Designing a minibinder for an Rrf2 family regulator

The surface this binder covers is a largely hydrophobic stretch of helices, edged by charged side chains and by loops from both ends of the chain. It belongs to our target, an Rrf2 family transcriptional regulator from a Planctomycetota bacterium. The binder, 64 residues long, lays two helices across it.

Target sequence: MSNGLFPQTVEYALRLMAHLAVAGRNGSLPSQDLAEATDIPLAYVSKVLRKLVVAGLLESQRGHGGGFRLAKSPSRISFAAIMEAVGYEPEPRACAFGQERCDSENPCLLHPAYAALKERFADWARNTTLTDVRRGTSGRYIL

Starting binder: MKLTRKERRRRIRKVLKKFFKEIFKEAIEELIKRGIKPTKKDLKELKKLVKEEFKKMFDILLAN

Predicted structure:
Amino acid sequence: MSNGLFPQTVEYALRLMAHLAVAGRNGSLPSQDLAEATDIPLAYVSKVLRKLVVAGLLESQRGHGGGFRLAKSPSRISFAAIMEAVGYEPEPRACAFGQERCDSENPCLLHPAYAALKERFADWARNTTLTDVRRGTSGRYIL
Amino acid sequence: MKLTRKERRRRIRKVLKKFFKEIFKEAIEELIKRGIKPTKKDLKELKKLVKEEFKKMFDILLAN
């Protein structure tokens, strides 16, 4: 399990949604195609896609070989919304640096730096949408 | 005029490098504000974390 700023489930969700934003513009994509395109195990893909459908970010298509498509315009789907859909919760007192020191009374020495990084990534996620992914060359900080 | 895939990757890398350089600096300033002087080892670990997150975001933004 990664001790980075994003849990693996969040990373998988962002990769799946980013791929759908680009490759799925004309229709739905089945979970098997999504797993192959993203190199994510199919079992994980299925679980993540279900959470994204429950959150109203994806639509599931009925029928044989059914697939998934964006339920909203890419401009209305932020990275923060995707993270929330899969249960992202910032770790309140977790030590990113693995030193024996952190308990409820004694946060680690570098905790303020880690907290600042997490807040800036959260702000970035709130301000980044799937339109930024599709336009990679014309987004707010690209071109 | 449309950018090539190579040009798009270059621009995204440049923007992300600037973003991650800024947040690394801000993280260090937060320690300094609190009278905490990070060791060389602490800075190395913080840089490693930032680099790993840079790569993840770059890959996500170029997921096509």

All structures and outcomes here are computed predictions, untested by experiment. Each variant is built from and compared with the reference, the best design so far, and its mutations carry forward only if it becomes the new reference. Mutated residues are always the binder's, and the partners they touch are the target's.

What happens with three new aromatic rings, p.Ile12Trp + p.Ile36Phe + p.Asp42Phe?

Result: Computed binding goes down sharply. The original residues rest on target Gly136, Leu109 and Leu110, respectively. The variant cannot be placed reliably, so crowding is plausible but cannot be traced to any one ring.

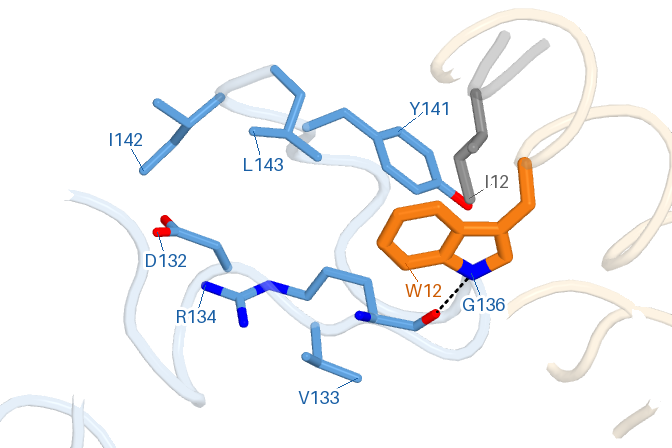
Binder p.Ile12Trp near target Gly136 and Tyr141, with the old side chain gray, the new one orange and target residues blue. Dashes in these pictures mark polar contacts in a single prediction; the discussion ignores those that don't recur across predictions.

How does p.Val15Asp + p.Ile36Met fare?

Result: Computed binding goes down. Val15 lies against target Tyr141, whereas Asp15 only grazes Thr137, Ile142 and Leu143. Met36 keeps Leu109 and adds Pro112. A charge beside the target's hydrophobic tail may be the cost, though the mutations are not separated.

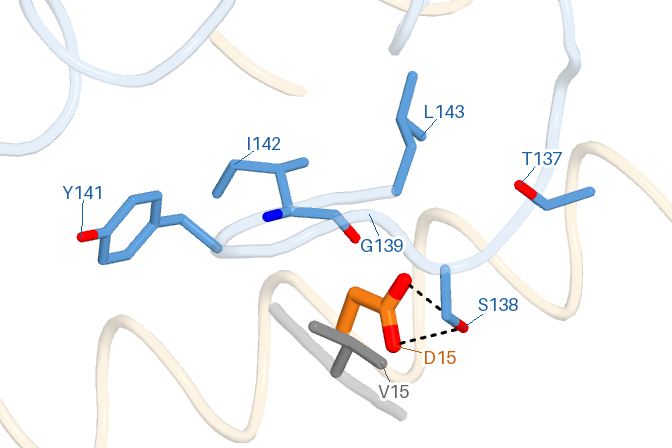
Binder p.Val15Asp beside target Thr137, Tyr141 and Leu143.

What about a smaller side chain and a reversed charge, p.Ile23Ala + p.Glu52Lys?

Result: Computed binding goes up, and this becomes the reference. Ile23 presses on target Leu117, Arg120 and Phe121, while Ala23 merely brushes the first two. Lys52 makes faint contact with Asn3, where glutamate had no lasting partner. These contacts do not explain the gain.

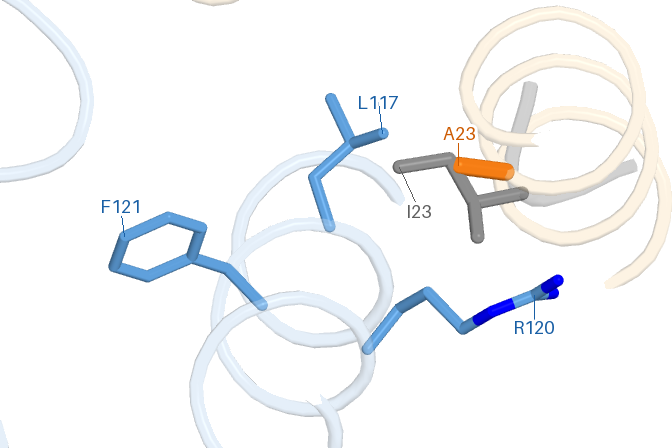
Binder p.Ile23Ala facing target Leu117, Arg120 and Phe121.

What would you expect of p.Leu31Ile + p.Lys52Pro?

Result: Computed binding holds about level. Ile31 retains target Pro112 and Ala113 but gives up Leu110, and Pro52 loses the light touch on Asn3. Proline usually strains a helix, yet no net penalty appears.

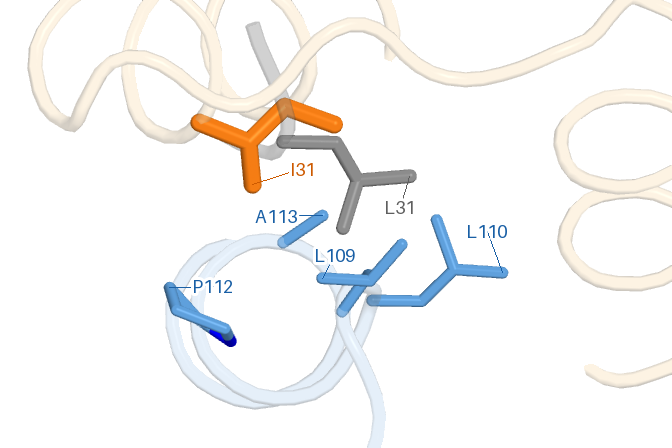
Binder p.Leu31Ile near target Leu110, Pro112 and Ala113.

Where does p.Leu46Asn + p.Asn64Gln lead?

Result: Computed binding goes far down. Leu46 sits against target Phe97 and Leu117, while Asn64 has no stable partner. The variant has no dependable placement; a polar amide may be a poor match for that hydrophobic patch.

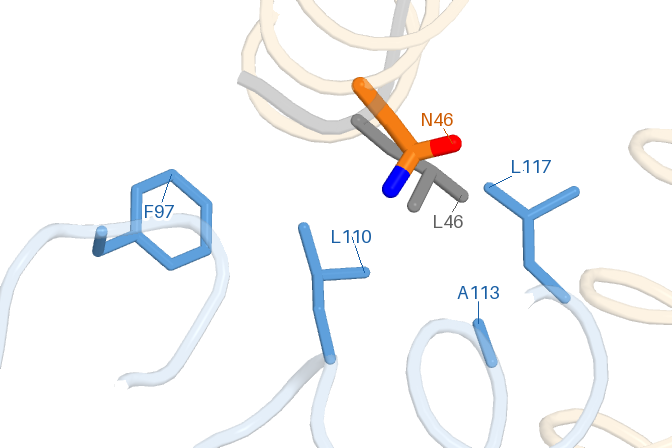
Binder p.Leu46Asn near target Phe97 and Leu117.

Suppose one arginine goes and another arrives, in p.Arg8Val + p.Ile60Arg?

Result: There is a large drop in computed binding. In the reference, Arg8 only skims target Gly136, but Ile60 nestles among Leu14, Arg15 and Phe79. No trustworthy pose emerges for the variant. Arg60 would plausibly bring positive charge into a greasy site beside the target's own arginine.

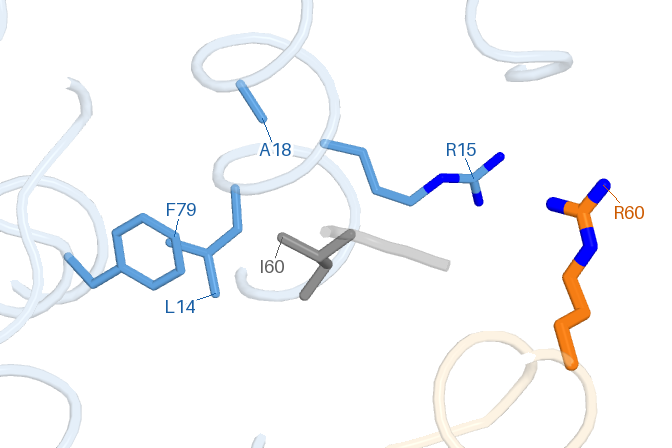
Binder p.Ile60Arg, overlaid on the reference pose, with target Leu14, Arg15 and Phe79.

What if two alanines grow, as in p.Ala23Glu + p.Ala63Tyr?

Result: Computed binding goes down steeply. Glu23 turns a faint contact with target Arg120 into a salt bridge, and Tyr63 keeps Ala18 while adding Val22 and a hydrogen bond to His19. But the binder shifts, and its Phe19 loses Arg120 and Trp124. Attractive local contacts may come at the expense of the overall fit.

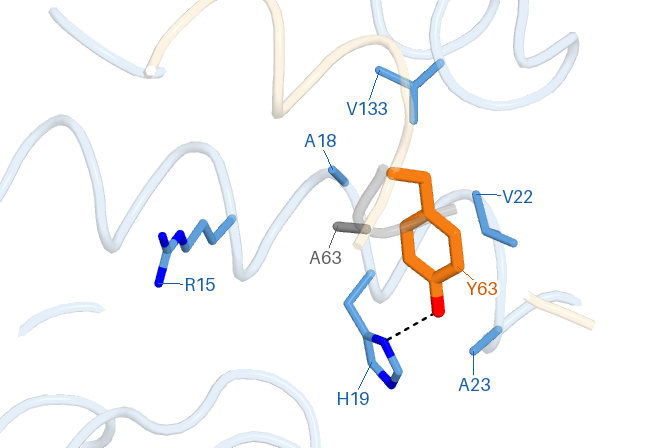
Binder p.Ala63Tyr beside target Ala18, His19 and Val22.

How about p.Ala23Leu + p.Glu53Thr + p.Asn64Gln?

Result: Computed binding is essentially unchanged. Leu23 meets target Leu117 and Arg120 more fully than alanine does. Thr53 loses Gly4 but preserves the hydrogen bond to the Leu5 backbone, and Gln64 just reaches His19 and Ala37. In this company, position 23 need not be small.

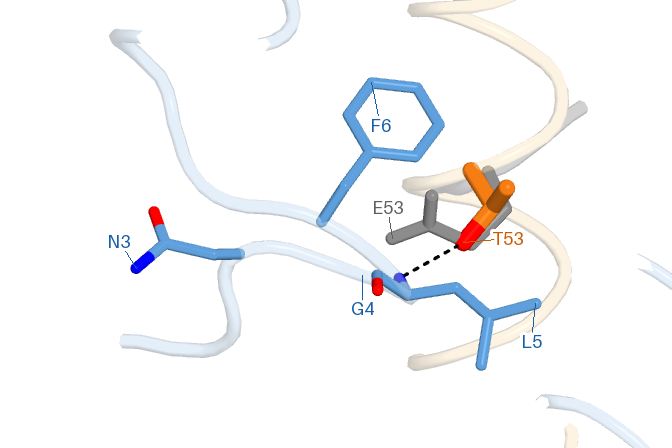
Binder p.Glu53Thr alongside target Gly4, Leu5 and Phe6.

What does p.Ala27Met do alone?

Result: Up goes computed binding, and Met27 joins the reference. Like alanine, it contacts target Ala113 and Leu117, but its longer, flexible chain may fill the space better. Nearby packing rearranges: binder Leu49 takes over Leu117 from binder Leu46 and Val50.

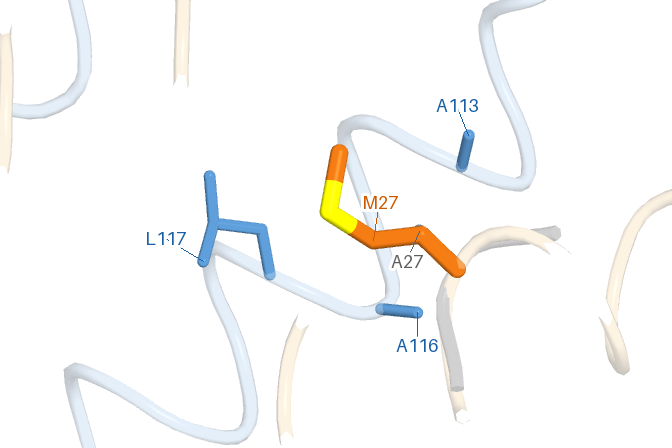
Binder p.Ala27Met facing target Ala113, Ala116 and Leu117.

And trading a charge for a hydrocarbon, p.Lys18Leu?

Result: Computed binding stays about the same. Lysine's hydrogen bond to the backbone of target Leu143 gives way to leucine lying against Tyr141, apparently an even exchange.

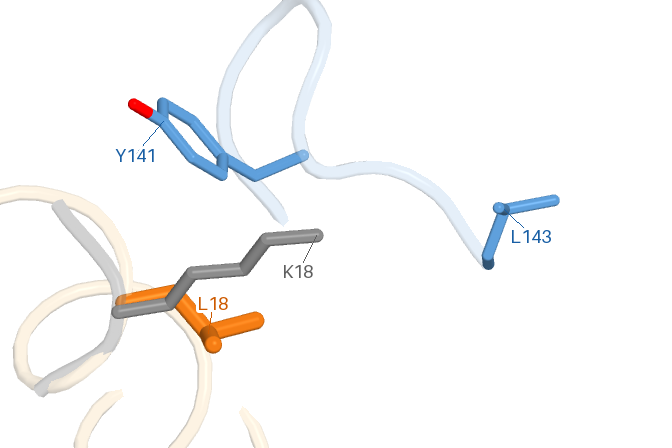
Binder p.Lys18Leu near target Tyr141 and Leu143.

What follows from p.Ala63Asn?

Result: Computed binding falls. Ala63 tucks against target Ala18 and Val22, with its backbone hydrogen-bonded to His19. Asn63 maintains none of this, suggesting that a methyl group suits the spot better than a polar amide.

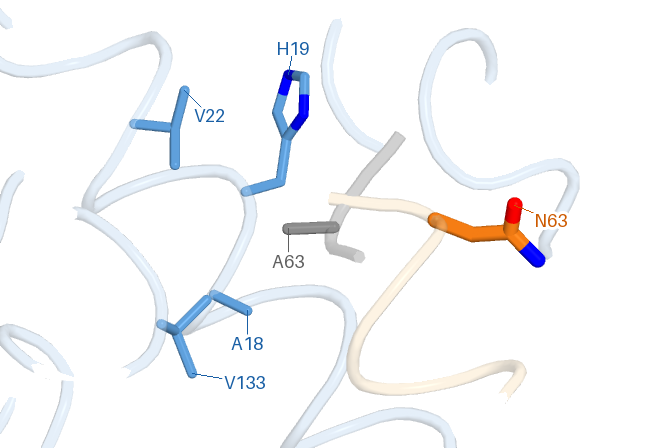
Binder p.Ala63Asn with target Ala18, His19 and Val22.

How do two hydrophobic swaps, p.Leu3Met + p.Ile60Phe, turn out?

Result: They bring computed binding down. Met3 loses leucine's contact with target Arg135. Phe60 keeps Phe6, Leu14 and Arg15 but exchanges Phe79 for Glu11. The binder moves, and its Arg8 and Arg11 lose hydrogen bonds to the target's backbone. Either mutation could be responsible.

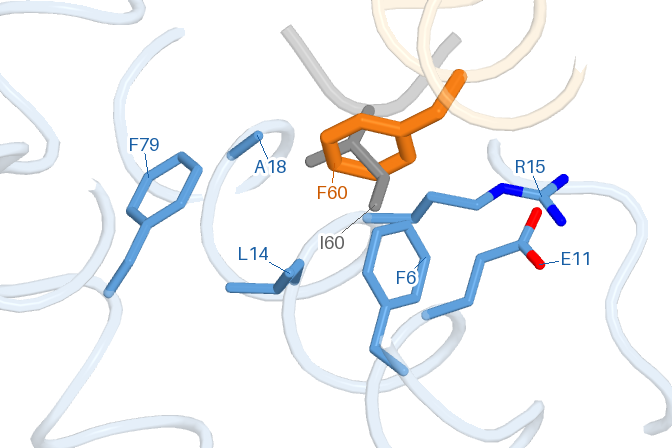
Binder p.Ile60Phe among target Phe6, Leu14 and Phe79.

What is your guess for p.Asp42Glu + p.Ile60Tyr?

Result: Computed binding plunges. Asp42 normally touches target Leu110, and Ile60 occupies the site around Leu14 and Phe79, but the variant's position is uncertain. With arginine and phenylalanine also appearing in losing variants, position 60 seems to prefer a compact aliphatic chain, although none is tested alone.

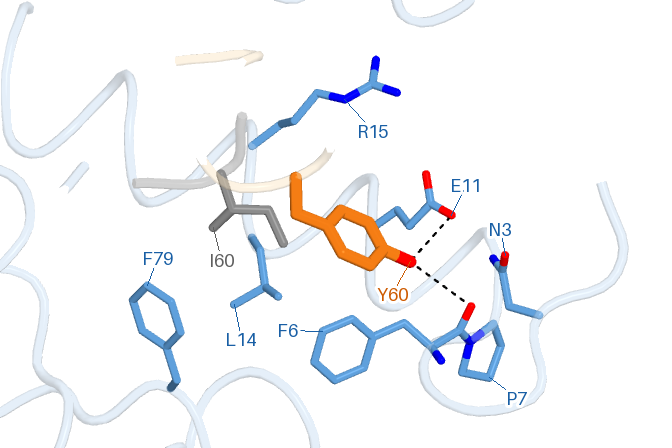
Binder p.Ile60Tyr near target Phe6, Leu14 and Phe79.

What comes of p.Phe19Met + p.Ala23Val + p.Ala63Ile?

Result: Computed binding goes down a long way. Met19 keeps target Trp124 and Tyr141 but loses Arg120, which Val23 now leans on. Ile63 gains Arg15 while losing Val22 and the backbone hydrogen bond to His19. The missing ring and the extra bulk at 63 are both possible causes.

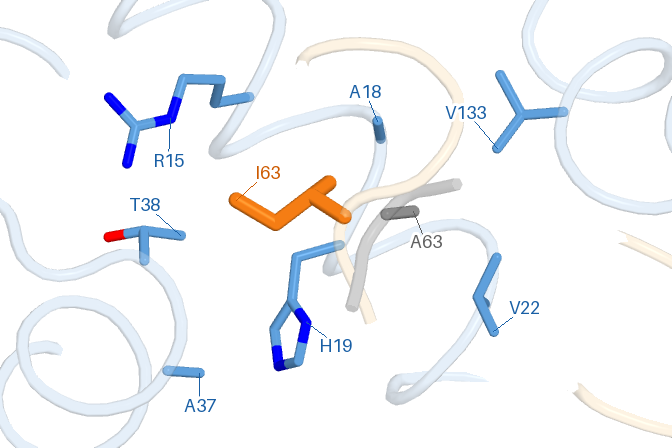
Binder p.Ala63Ile beside target Arg15, Ala18 and His19.

How does p.Lys18Leu + p.Glu26Asp + p.Leu61Met compare?

Result: Computed binding rises, and all three mutations enter the reference. Leu18 replaces a hydrogen bond with packing against target Tyr141 and Leu143. Asp26 retains the salt bridge to Arg120, and Met61 adds Val133 to Phe79 and Trp124. Binder Glu22 also gains a hydrogen bond to Tyr141. Since Leu18 alone is neutral, the gain probably needs at least one of the others.

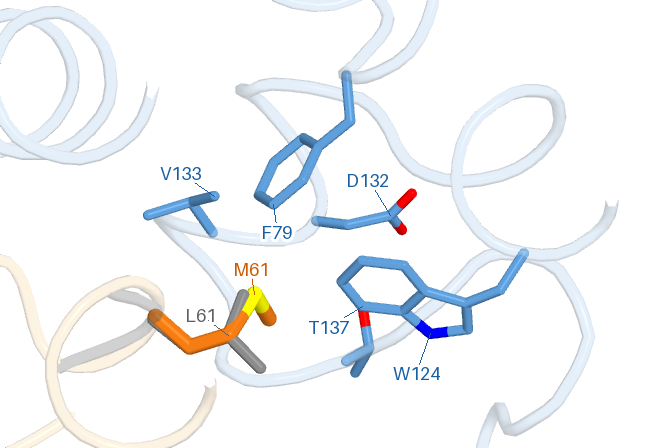
Binder p.Leu61Met among target Phe79, Trp124 and Val133.

What does a hydroxyl do, in p.Val15Ser?

Result: Computed binding hardly moves. Valine's contact with target Thr137 gives way to hydrogen bonds with the backbone of Ser138 and Tyr141. Binder Glu22 meanwhile lets go of Tyr141, perhaps cancelling any benefit.

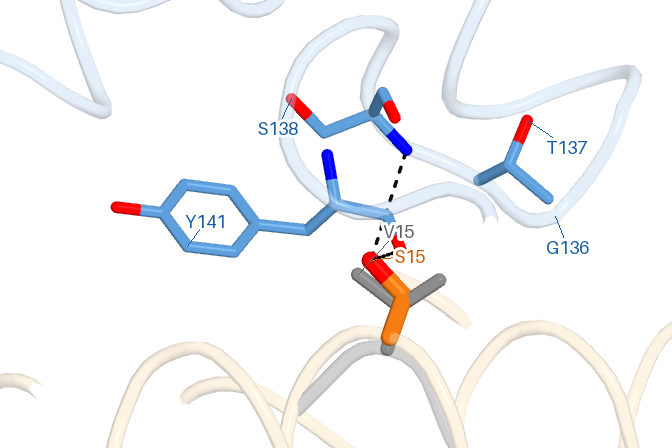
Binder p.Val15Ser near target Thr137, Ser138 and Tyr141.

Which way does p.Val15Leu + p.Leu18Glu + p.Ala63Ser go?

Result: Computed binding is much lower. Leu15 contacts target Tyr141 instead of Thr137, Glu18 abandons Tyr141 and Leu143, and Ser63 leaves alanine's niche, only brushing Arg15. Loosening both the tail contacts and that niche may account for the size of the loss.

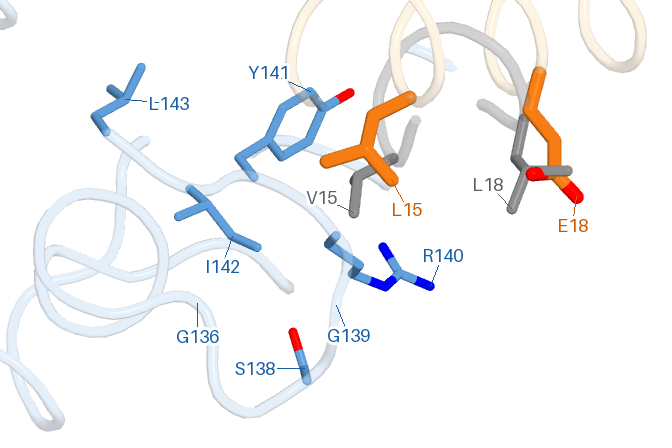
Binder p.Val15Leu + p.Leu18Glu beside target Tyr141 and Leu143.

What about two shorter side chains, p.Leu31Ser + p.Glu53Asn?

Result: Down goes computed binding. Leu31 covers target Leu110, Pro112 and Ala113, a patch that serine scarcely reaches. Asn53 still touches Leu5 but loses Gly4 and the hydrogen bond to the Leu5 backbone. Both losses could contribute.

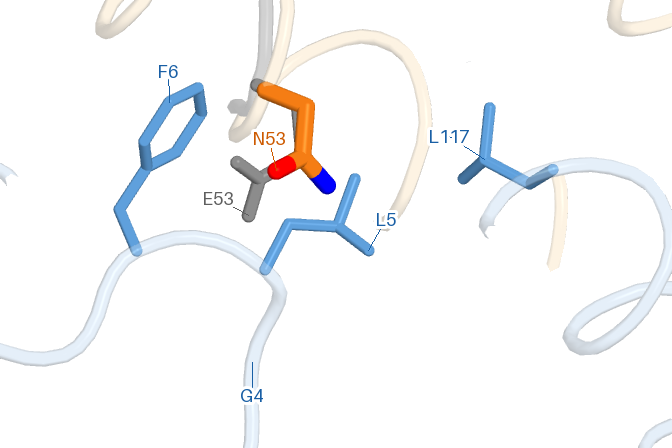
Binder p.Glu53Asn alongside target Gly4 and Leu5.

What happens with p.Val15Ser + p.Lys56Leu?

Result: Computed binding remains about level. Ser15 again trades target Thr137 for a hydrogen bond to the Tyr141 backbone. Leu56 touches Phe6 and Glu11 just as lysine does, suggesting that the charge there is dispensable.

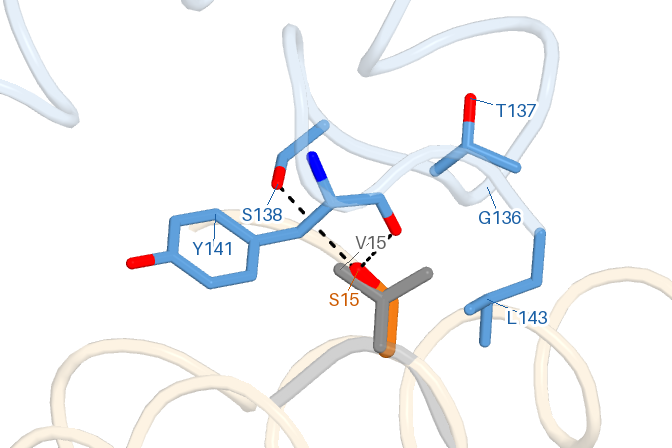
Binder p.Val15Ser with target Gly136, Thr137 and Tyr141.

The best design overall carries p.Lys18Leu + p.Ile23Ala + p.Glu26Asp + p.Ala27Met + p.Glu52Lys + p.Leu61Met. Its computed binding is far above that of the starting binder, and its interface is predicted with confidence.

Final binder: MKLTRKERRRRIRKVLKLFFKEAFKDMIEELIKRGIKPTKKDLKELKKLVKKEFKKMFDIMLAN

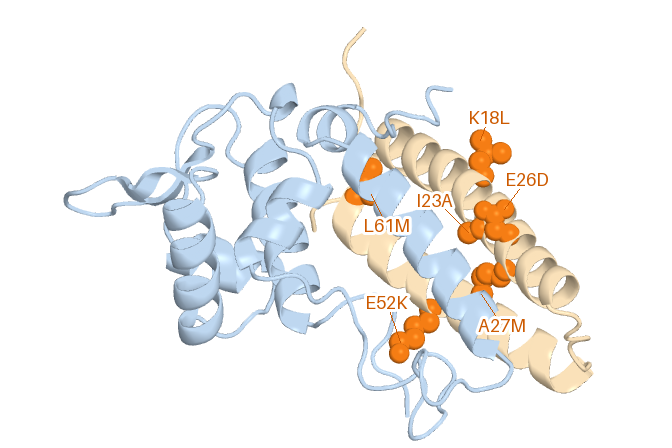
The final complex, with the target pale blue, the binder pale orange and side chains that differ from the start as orange spheres.

So what does this target want? The predictions favor a hydrophobic middle: binder Met27, the only mutation shown to help alone, on target Ala113 and Leu117, supported by binder Leu31, Leu46 and Leu49. Binder Phe19, Met57 and Met61 cover the aromatic patch around target Trp124. At one end, the favored binder residues are aliphatic Ile60 against target Leu14 and Phe79, and small Ala63 against target Ala18 and Val22.

Around that core, the favored design sets acidic Glu22 and Asp26 against target Arg120, uses Glu53, Arg8 and Arg11 to hydrogen-bond to the target's backbone, and lays Leu18 on its tail. Binder positions 52 and 56 appear tolerant, and position 15 accepts valine or serine. The predictions argue against replacing Ala63, putting rings or charge at 60, making 31 or 46 polar, or placing acids at 15 or 18, though most of these warnings come from mutations tested in combination.